The surface covered here, on dihydroneopterin aldolase from Gallionellaceae, joins a largely hydrophobic strand to a helical stretch of mixed nonpolar and charged side chains. The binder is a 116-residue nanobody.

Target sequence: MPHVQRHEGIKLFAIIGVYEWEREAVRPLVFDVQLASERPLDLDRVEVAGRLSDWLIPCRYRLLEAQAEYLAQCMFRHWACSRVVLGIEKPGALGELARVGIRIARTR

Starting nanobody: EVQLVESGGGLVQPGRSLTLSCAASGFYIVTFDAGWYRQAPGKQRELVAAILRDSTKYADSVKGRFTISRDNAKNSIYLQMNSLRPEDTALYYCAARFPLSRRYYWGQGTQVTVSS

Folding the sequences together gives this model.
């Protein structure tokens, strides 16, 4: 029977790209993460937040879809998980009336 | 939204110890490079100690006497200052930045005065 961990509403700050003009643009992203595994992973929220943040540092993708695919692969490489559900949202991208985001599900 | 609040400063005699605390809100401190800076009157602000995801760094003048640490559960960093000297007298600032970013977030500072 698979074990499932859920870590929803993780707000992280990220910079996309390494060029000088991009280093002044720190923006929030909200992550929802579900991990399925055959063994318990015993991950806490701060550890998940820290790893996501570390993986985002070298990330240069402009599209949320590409970011999500990249992060899912990072999770498969780093944790012994068999399935990942990942949501990424740009809070307030079109004001408070609209949300911009993506949700993917991947199995190893 | 992003806030850093220092505490723990004060007046102490040379050779004594102090612990400074910095509580972060609005972000996870573990995801930023964080540290302590100080500024003495008439001098430029200088790095005292920094804590990164996997390492720490110290100014040469404080190595062996000061220790920086992070408590992720309390979303805070600390500076343990031992064997204090009069030249450690300064306004101490907590600072954080996203890695590779040029933008720093600063606290308001806490005064440390070391005198007889």
């Amino acid at each position: 029977m698979p074990h499932v961990q859920r870590h929803e509403g993780i707000k992280l700050f990220a910079i996309i790209g390494v060029y000088e003009w991009e280093r002044e643009a720190v923006r929030p992203l909200v992550f929802d993460v579900q991990l399925a595994s055959e063994r318990p992973l015993d991950l806490d929220r701060v550890e998940v937040a820290g790893r996501l943040s570390d993986w985002l540092i070298p990330c240069r993708y402009r599209l949320l879809e590409a970011q999500a695919e990249y992060l899912a692969q990072c999770m498969f490489r780093h944790w012994a998980c068999s399935r990942v559900v990942l949501g990424i949202e740009k809070p307030g991208a079109l004001g408070e009336l609209a949300r911009v985001g993506i949700r993917i599900a991947r199995t190893r | 939204e992003v806030q850093l609040v220092e505490s723990g400063g004060g007046l102490v005699q040379p050779g004594r110890s102090l612990t400074l605390s910095c509580a972060a809100s609005g972000f996870y401190i573990v995801t930023f490079d964080a540290g302590w800076y100080r500024q003495a009157p008439g001098k430029q602000r200088e790095l005292v100690a920094a804590i990164l995801r996997d390492s720490t760094k110290y100014a040469d003048s404080v190595k062996g006497r000061f220790t920086i640490s992070r408590d992720n559960a309390k979303n805070s960093i600390y500076l343990q200052m031992n064997s204090l000297r009069p030249e450690d007298t300064a306004l101490y600032y907590c600072a954080a930045r996203f890695p590779l970013s040029r933008r720093y977030y600063w606290g308001q500072g806490t005064q440390v005065t070391v005198s007889s």

All structures are models, and the effects on binding are estimates that no experiment has tested. Numbering runs sequentially along each chain, without an antibody scheme. Each step mutates the working design, the best nanobody so far, whose binding loops are CDR1, CDR2 and CDR3.

We begin in CDR3, with glycine in place of Ser101, which grazes target Val26, and threonine in place of Arg102, which has no steady contact. For this variant, the predicted strength of binding persists. Thr102 makes a backbone-to-backbone hydrogen bond with target Arg23, and binder Leu100 settles against target Ile57, without evident benefit. Neither mutation is kept.

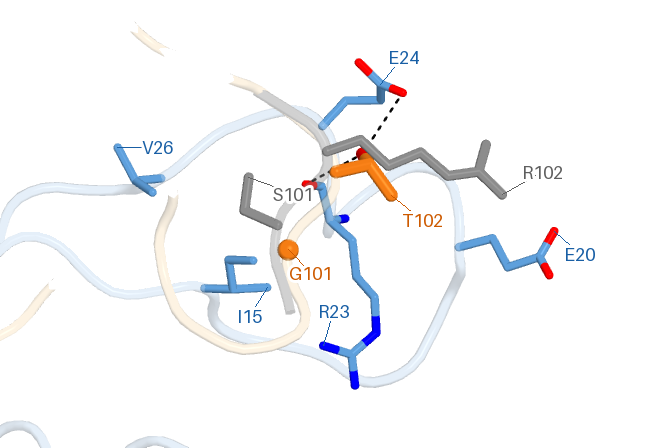
Glycine in place of Ser101 and threonine in place of Arg102, with old side chains gray, new ones orange, and target residues, including Arg23 and Val26, blue. Throughout, dashed lines are the polar contacts of just the one model drawn; some don't hold up in repeat predictions, and the text doesn't count them.

Next come glycine in place of Phe27, which rests on target Phe13, and serine in place of CDR2's Arg53, which lies against target Gly50 and forms a salt bridge with target Asp54. In simulations, this variant is predicted to bind less favorably than the working design. No reliable pose emerges; losing either the ring or the charge pair could be responsible.

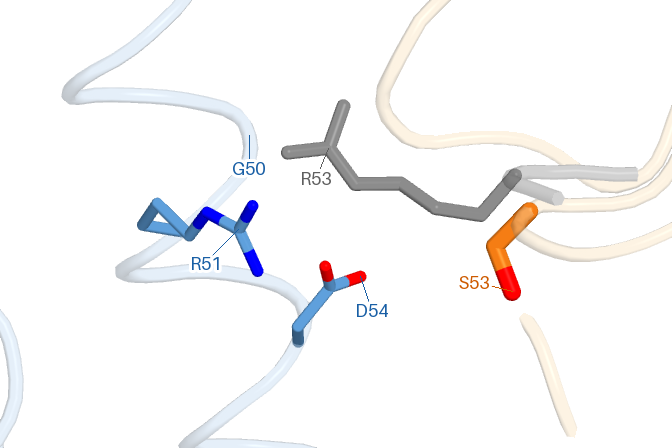
Serine in place of Arg53, overlaid on the earlier pose, near target Gly50, Arg51 and Asp54.

Now take isoleucine in place of Gly26, which brushes target Phe13, and threonine in place of Phe98, which covers target Phe13, Ala14, Ile15 and Ile57. The pair reduces predicted binding. The pose is uncertain, though threonine plausibly leaves much of this hydrophobic patch uncovered.

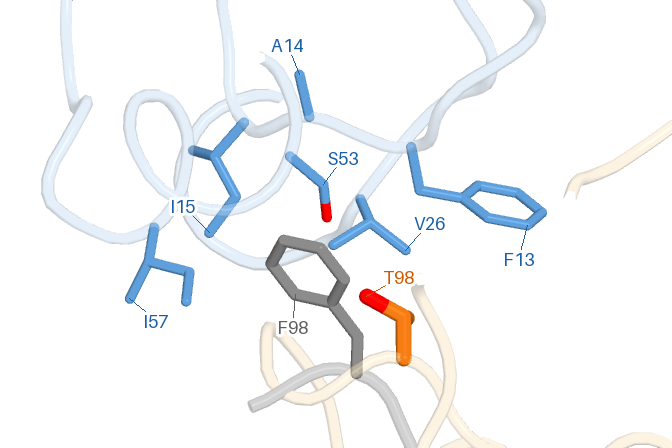
Threonine in place of Phe98, near target Phe13, Ile15 and Ile57.

Another step puts glycine in place of both Phe32, a CDR1 partner of target Phe13, and Ser101, beside target Val26. The computed strength of binding shrinks, and the model finds no convincing placement. Since Gly101 is tolerated in the first step, suspicion falls on the missing ring.

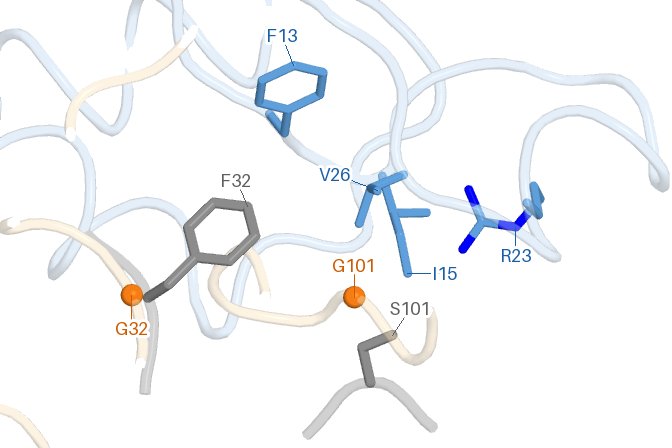
Glycine in place of Phe32 and Ser101, near target Phe13 and Val26.

Consider leucine in place of Gly26, near target Phe13, histidine in place of Arg53, the partner of target Asp54, and phenylalanine in place of the unengaged Arg102. The simulated variant is expected to bind less favorably than the working design. Its contacts are unresolved, but histidine, shorter and mostly neutral, is probably a poor substitute in a salt bridge.

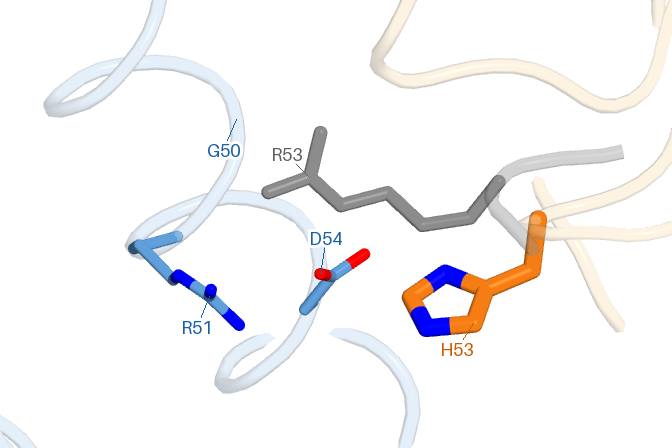
Histidine in place of Arg53, near target Gly50, Arg51 and Asp54.

Within CDR1, methionine in place of Gly26, again by target Phe13, accompanies valine in place of Tyr28. The tyrosine nestles among target Ile10, Leu12, Val46 and Ala49 and hydrogen-bonds to target Arg45. These mutations reduce modeled binding. There is no dependable pose, though valine may be too short to span strand and helix.

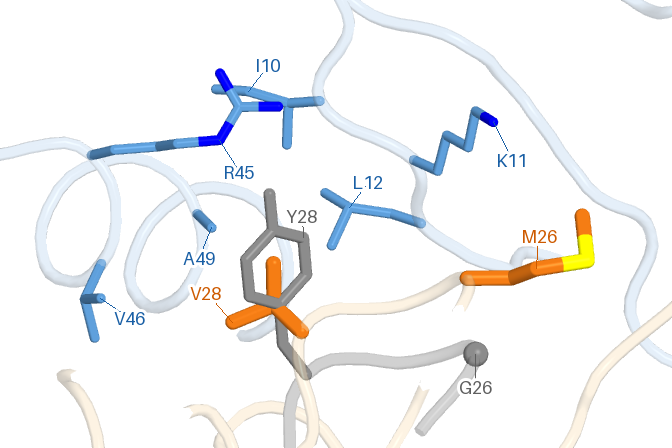
Methionine in place of Gly26 and valine in place of Tyr28, near target Ile10, Arg45 and Val46.

The next variant has glutamate in place of Asp33, glycine in place of Leu100 and threonine in place of Arg102. Only the leucine touches the target, lightly, at Ile57. The expected strength of binding holds, and the working design stays. No new residue makes a steady contact, suggesting that these positions contribute little in this design.

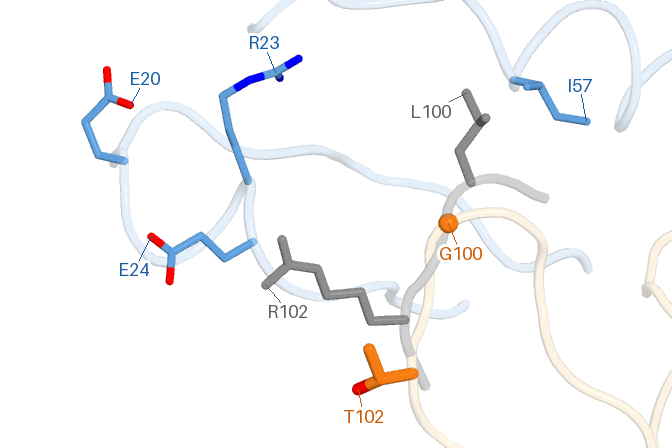
Glycine in place of Leu100 and threonine in place of Arg102, with target Arg23 and Ile57.

Now we have leucine in place of Phe27, lysine in place of Phe32 and proline in place of Arg53. Both rings meet target Phe13, and the arginine pairs with target Asp54. In the modeled complex, the variant is predicted to bind less favorably than the working design. With several contacts altered and no trustworthy pose, the cause cannot be isolated.

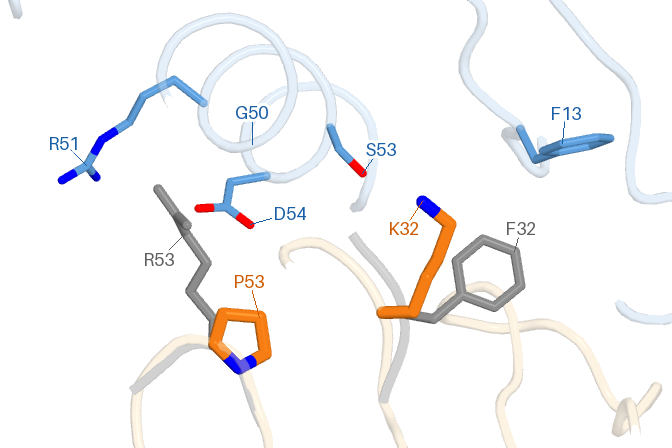
Lysine in place of Phe32 and proline in place of Arg53, overlaid on the earlier pose, near target Phe13 and Asp54.

Valine in place of Tyr28, the ring between the target's strand and helix, returns with isoleucine in place of Thr31, which contacts target Ser53, and asparagine in place of the free Arg102. The combination lowers predicted binding, leaving the placement unclear. Both Val28 variants lose ground, which suggests, without proving, that this site needs a large side chain.

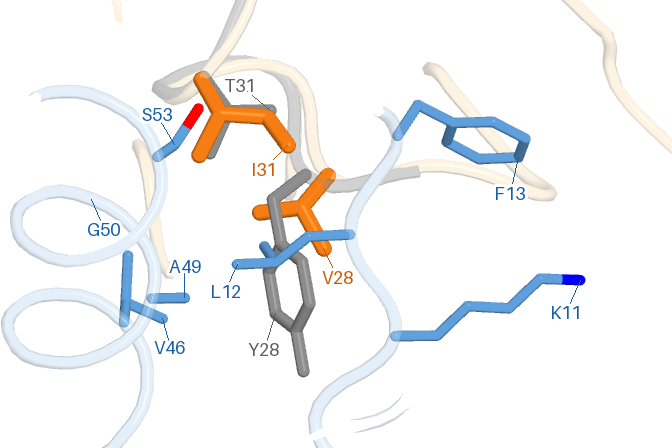
Valine in place of Tyr28 and isoleucine in place of Thr31, overlaid on the earlier pose, near target Leu12, Ala49 and Ser53.

In CDR3, tryptophan in place of Pro99, which leans on target Ile57, joins glutamine in place of the peripheral Ser101 and histidine in place of the free Arg102. The modeled strength of binding falls. No clear pose results; perhaps tryptophan crowds the interface, or the loop misses proline's rigidity.

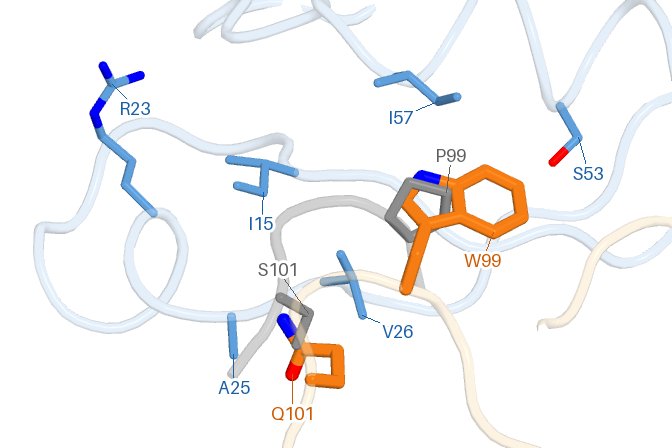
Tryptophan in place of Pro99 and glutamine in place of Ser101, near target Val26 and Ile57.

Next are isoleucine in place of Val30, which skims target Val46 and Gly50, and histidine in place of Phe98, the ring spanning target Phe13, Ala14, Ile15 and Ile57. In simulations, this variant is predicted to bind far more favorably, and it becomes the working design. Ile30 still only skims the helix. His98 keeps the contact with target Phe13, while binder Leu100 now sits against target Ile15, Val26 and Ile57. A smaller ring may let the leucine settle in, although neither mutation is tested alone.

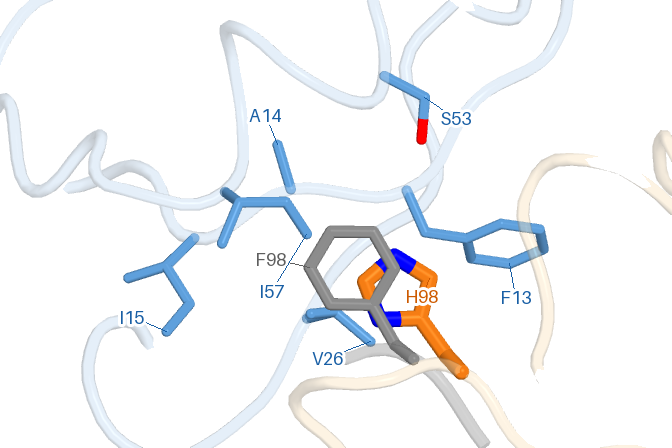
Histidine in place of Phe98, near target Phe13, Ile15, Val26 and Ile57.

On this background come tyrosine in place of Phe27, now just brushing target Phe13, valine in place of Pro99, on target Ile57, and phenylalanine in place of Leu100, on target Ile15, Val26 and Ile57. Together they sharply reduce predicted binding. Tyr27 gains contacts along the strand and Phe100 keeps leucine's partners, but Val99 loosens from target Ile57, and binder Tyr28 leaves target Ile10. Added contacts need not mean a better fit.

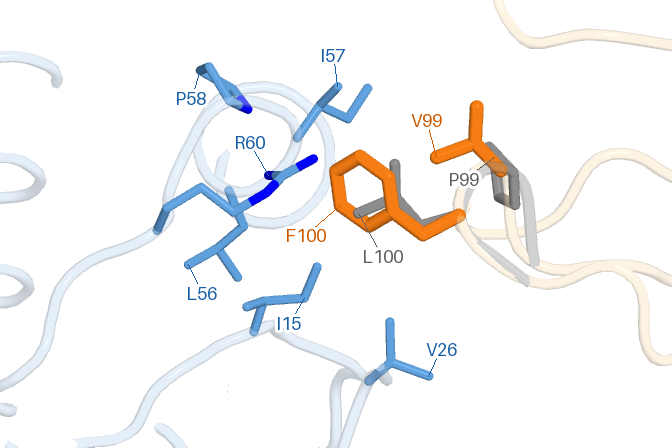
Valine in place of Pro99 and phenylalanine in place of Leu100, near target Ile15, Val26 and Ile57.

Another step has phenylalanine in place of His98, on target Phe13, and glycine in place of Leu100, on its hydrophobic patch. The computed strength of binding shrinks greatly. Phe98 spreads over target Phe13, Ala14, Ile15 and Val26, while Gly100 makes no lasting contact. Since Gly100 is tolerated earlier alongside Phe98, the leucine's value may depend on His98.

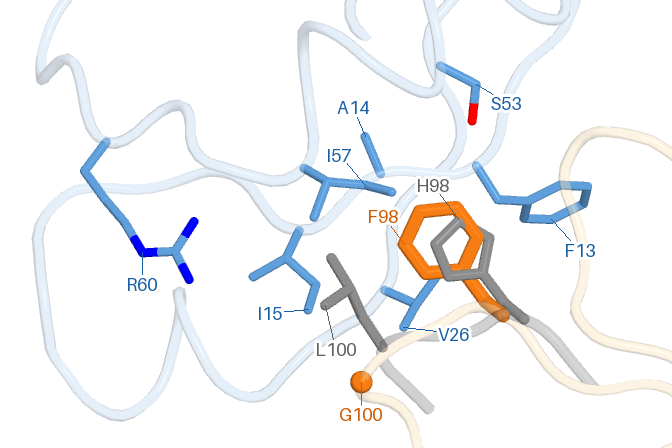
Phenylalanine in place of His98 and glycine in place of Leu100, near target Phe13, Val26 and Ile57.

Now put methionine in place of Phe27, at the edge of target Phe13, and of Pro99 and Leu100, which share target Ile57. The simulated variant is expected to bind far less favorably than the working design. Contacts change little, except that Met100 misses target Ile15. That hardly explains so large a loss; the cost of ordering flexible side chains may contribute.

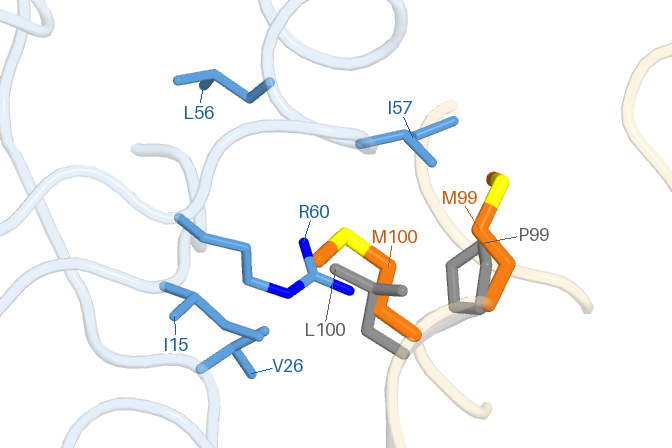
Methionine in place of Pro99 and Leu100, near target Ile15, Val26 and Ile57.

Consider phenylalanine in place of Tyr28, valine in place of Ile29 and tyrosine in place of Leu52. Only Tyr28 engages the target, touching its Ile10, Leu12 and Ala49 and hydrogen-bonding to its Arg45. These mutations boost predicted binding, and all are carried forward. Phe28 gives up the hydrogen bond and lies against target Ile10, Val46 and Ala49, while binder Arg53 gains packing against target Asp54. A nonpolar ring may suit this site, but the credit cannot be divided.

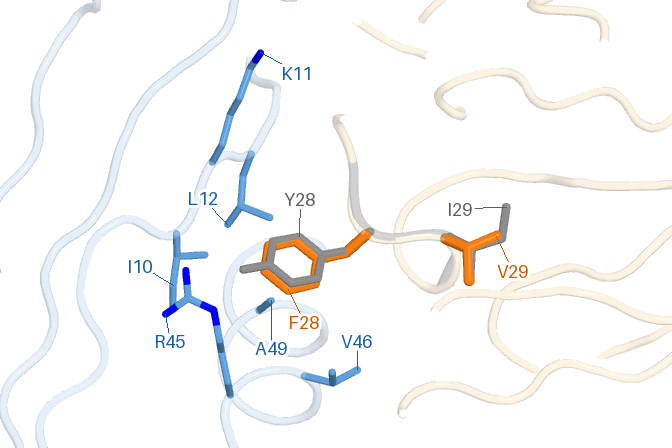
Phenylalanine in place of Tyr28 and valine in place of Ile29, near target Ile10, Val46 and Ala49.

Then comes tyrosine in place of Phe28, on target Ile10, Val46 and Ala49, with phenylalanine in place of Tyr52 and glutamate in place of Arg103, both out of contact. The predicted strength of binding persists, and the working design is unchanged. Tyr28 regains its bond to target Arg45 but loses target Val46; the other two remain unengaged. The hydroxyl thus seems to matter little, leaving the preceding gain unexplained.

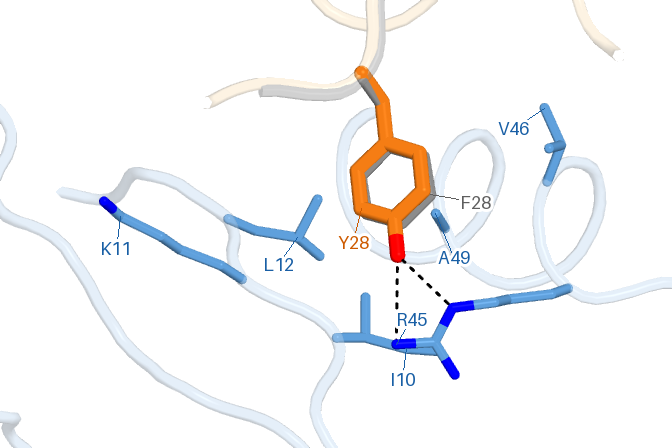
Tyrosine in place of Phe28, near target Ile10, Arg45 and Ala49.

The best design overall carries Phe28, Val29, Ile30, Tyr52 and His98. Its interface is modeled with confidence, and it is predicted to bind far better than the start.

Final nanobody: EVQLVESGGGLVQPGRSLTLSCAASGFFVITFDAGWYRQAPGKQRELVAAIYRDSTKYADSVKGRFTISRDNAKNSIYLQMNSLRPEDTALYYCAARHPLSRRYYWGQGTQVTVSS

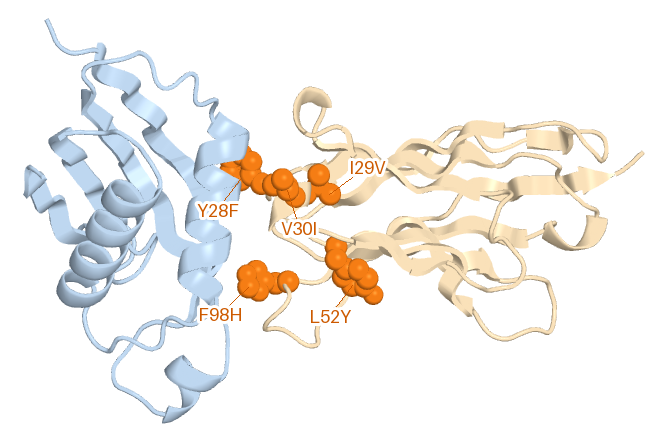
The final complex, with the target pale blue, the binder pale orange and side chains that differ from the start as orange spheres.

For this target, the predictions favor an aromatic ring, phenylalanine or tyrosine, at binder position 28, against target Ile10 and Ala49. In CDR3 they favor His98, which in the final model touches target Phe13 and Val26 and hydrogen-bonds to the backbone of that phenylalanine, followed by rigid Pro99 on target Ile57 and branched, nonpolar Leu100 across target Ile15, Val26 and Ile57. They also support keeping aromatic Phe32 on target Phe13 and positively charged Arg53 opposite target Asp54. Binder Thr31 and framework Asn72 complete the contact with the helix.

The predictions disfavor variants that remove the rings at binder positions 27, 28, 32 or 98, enlarge Gly26, or replace Arg53, Pro99 or the seated Leu100, though each warning rests on mutations made in combination.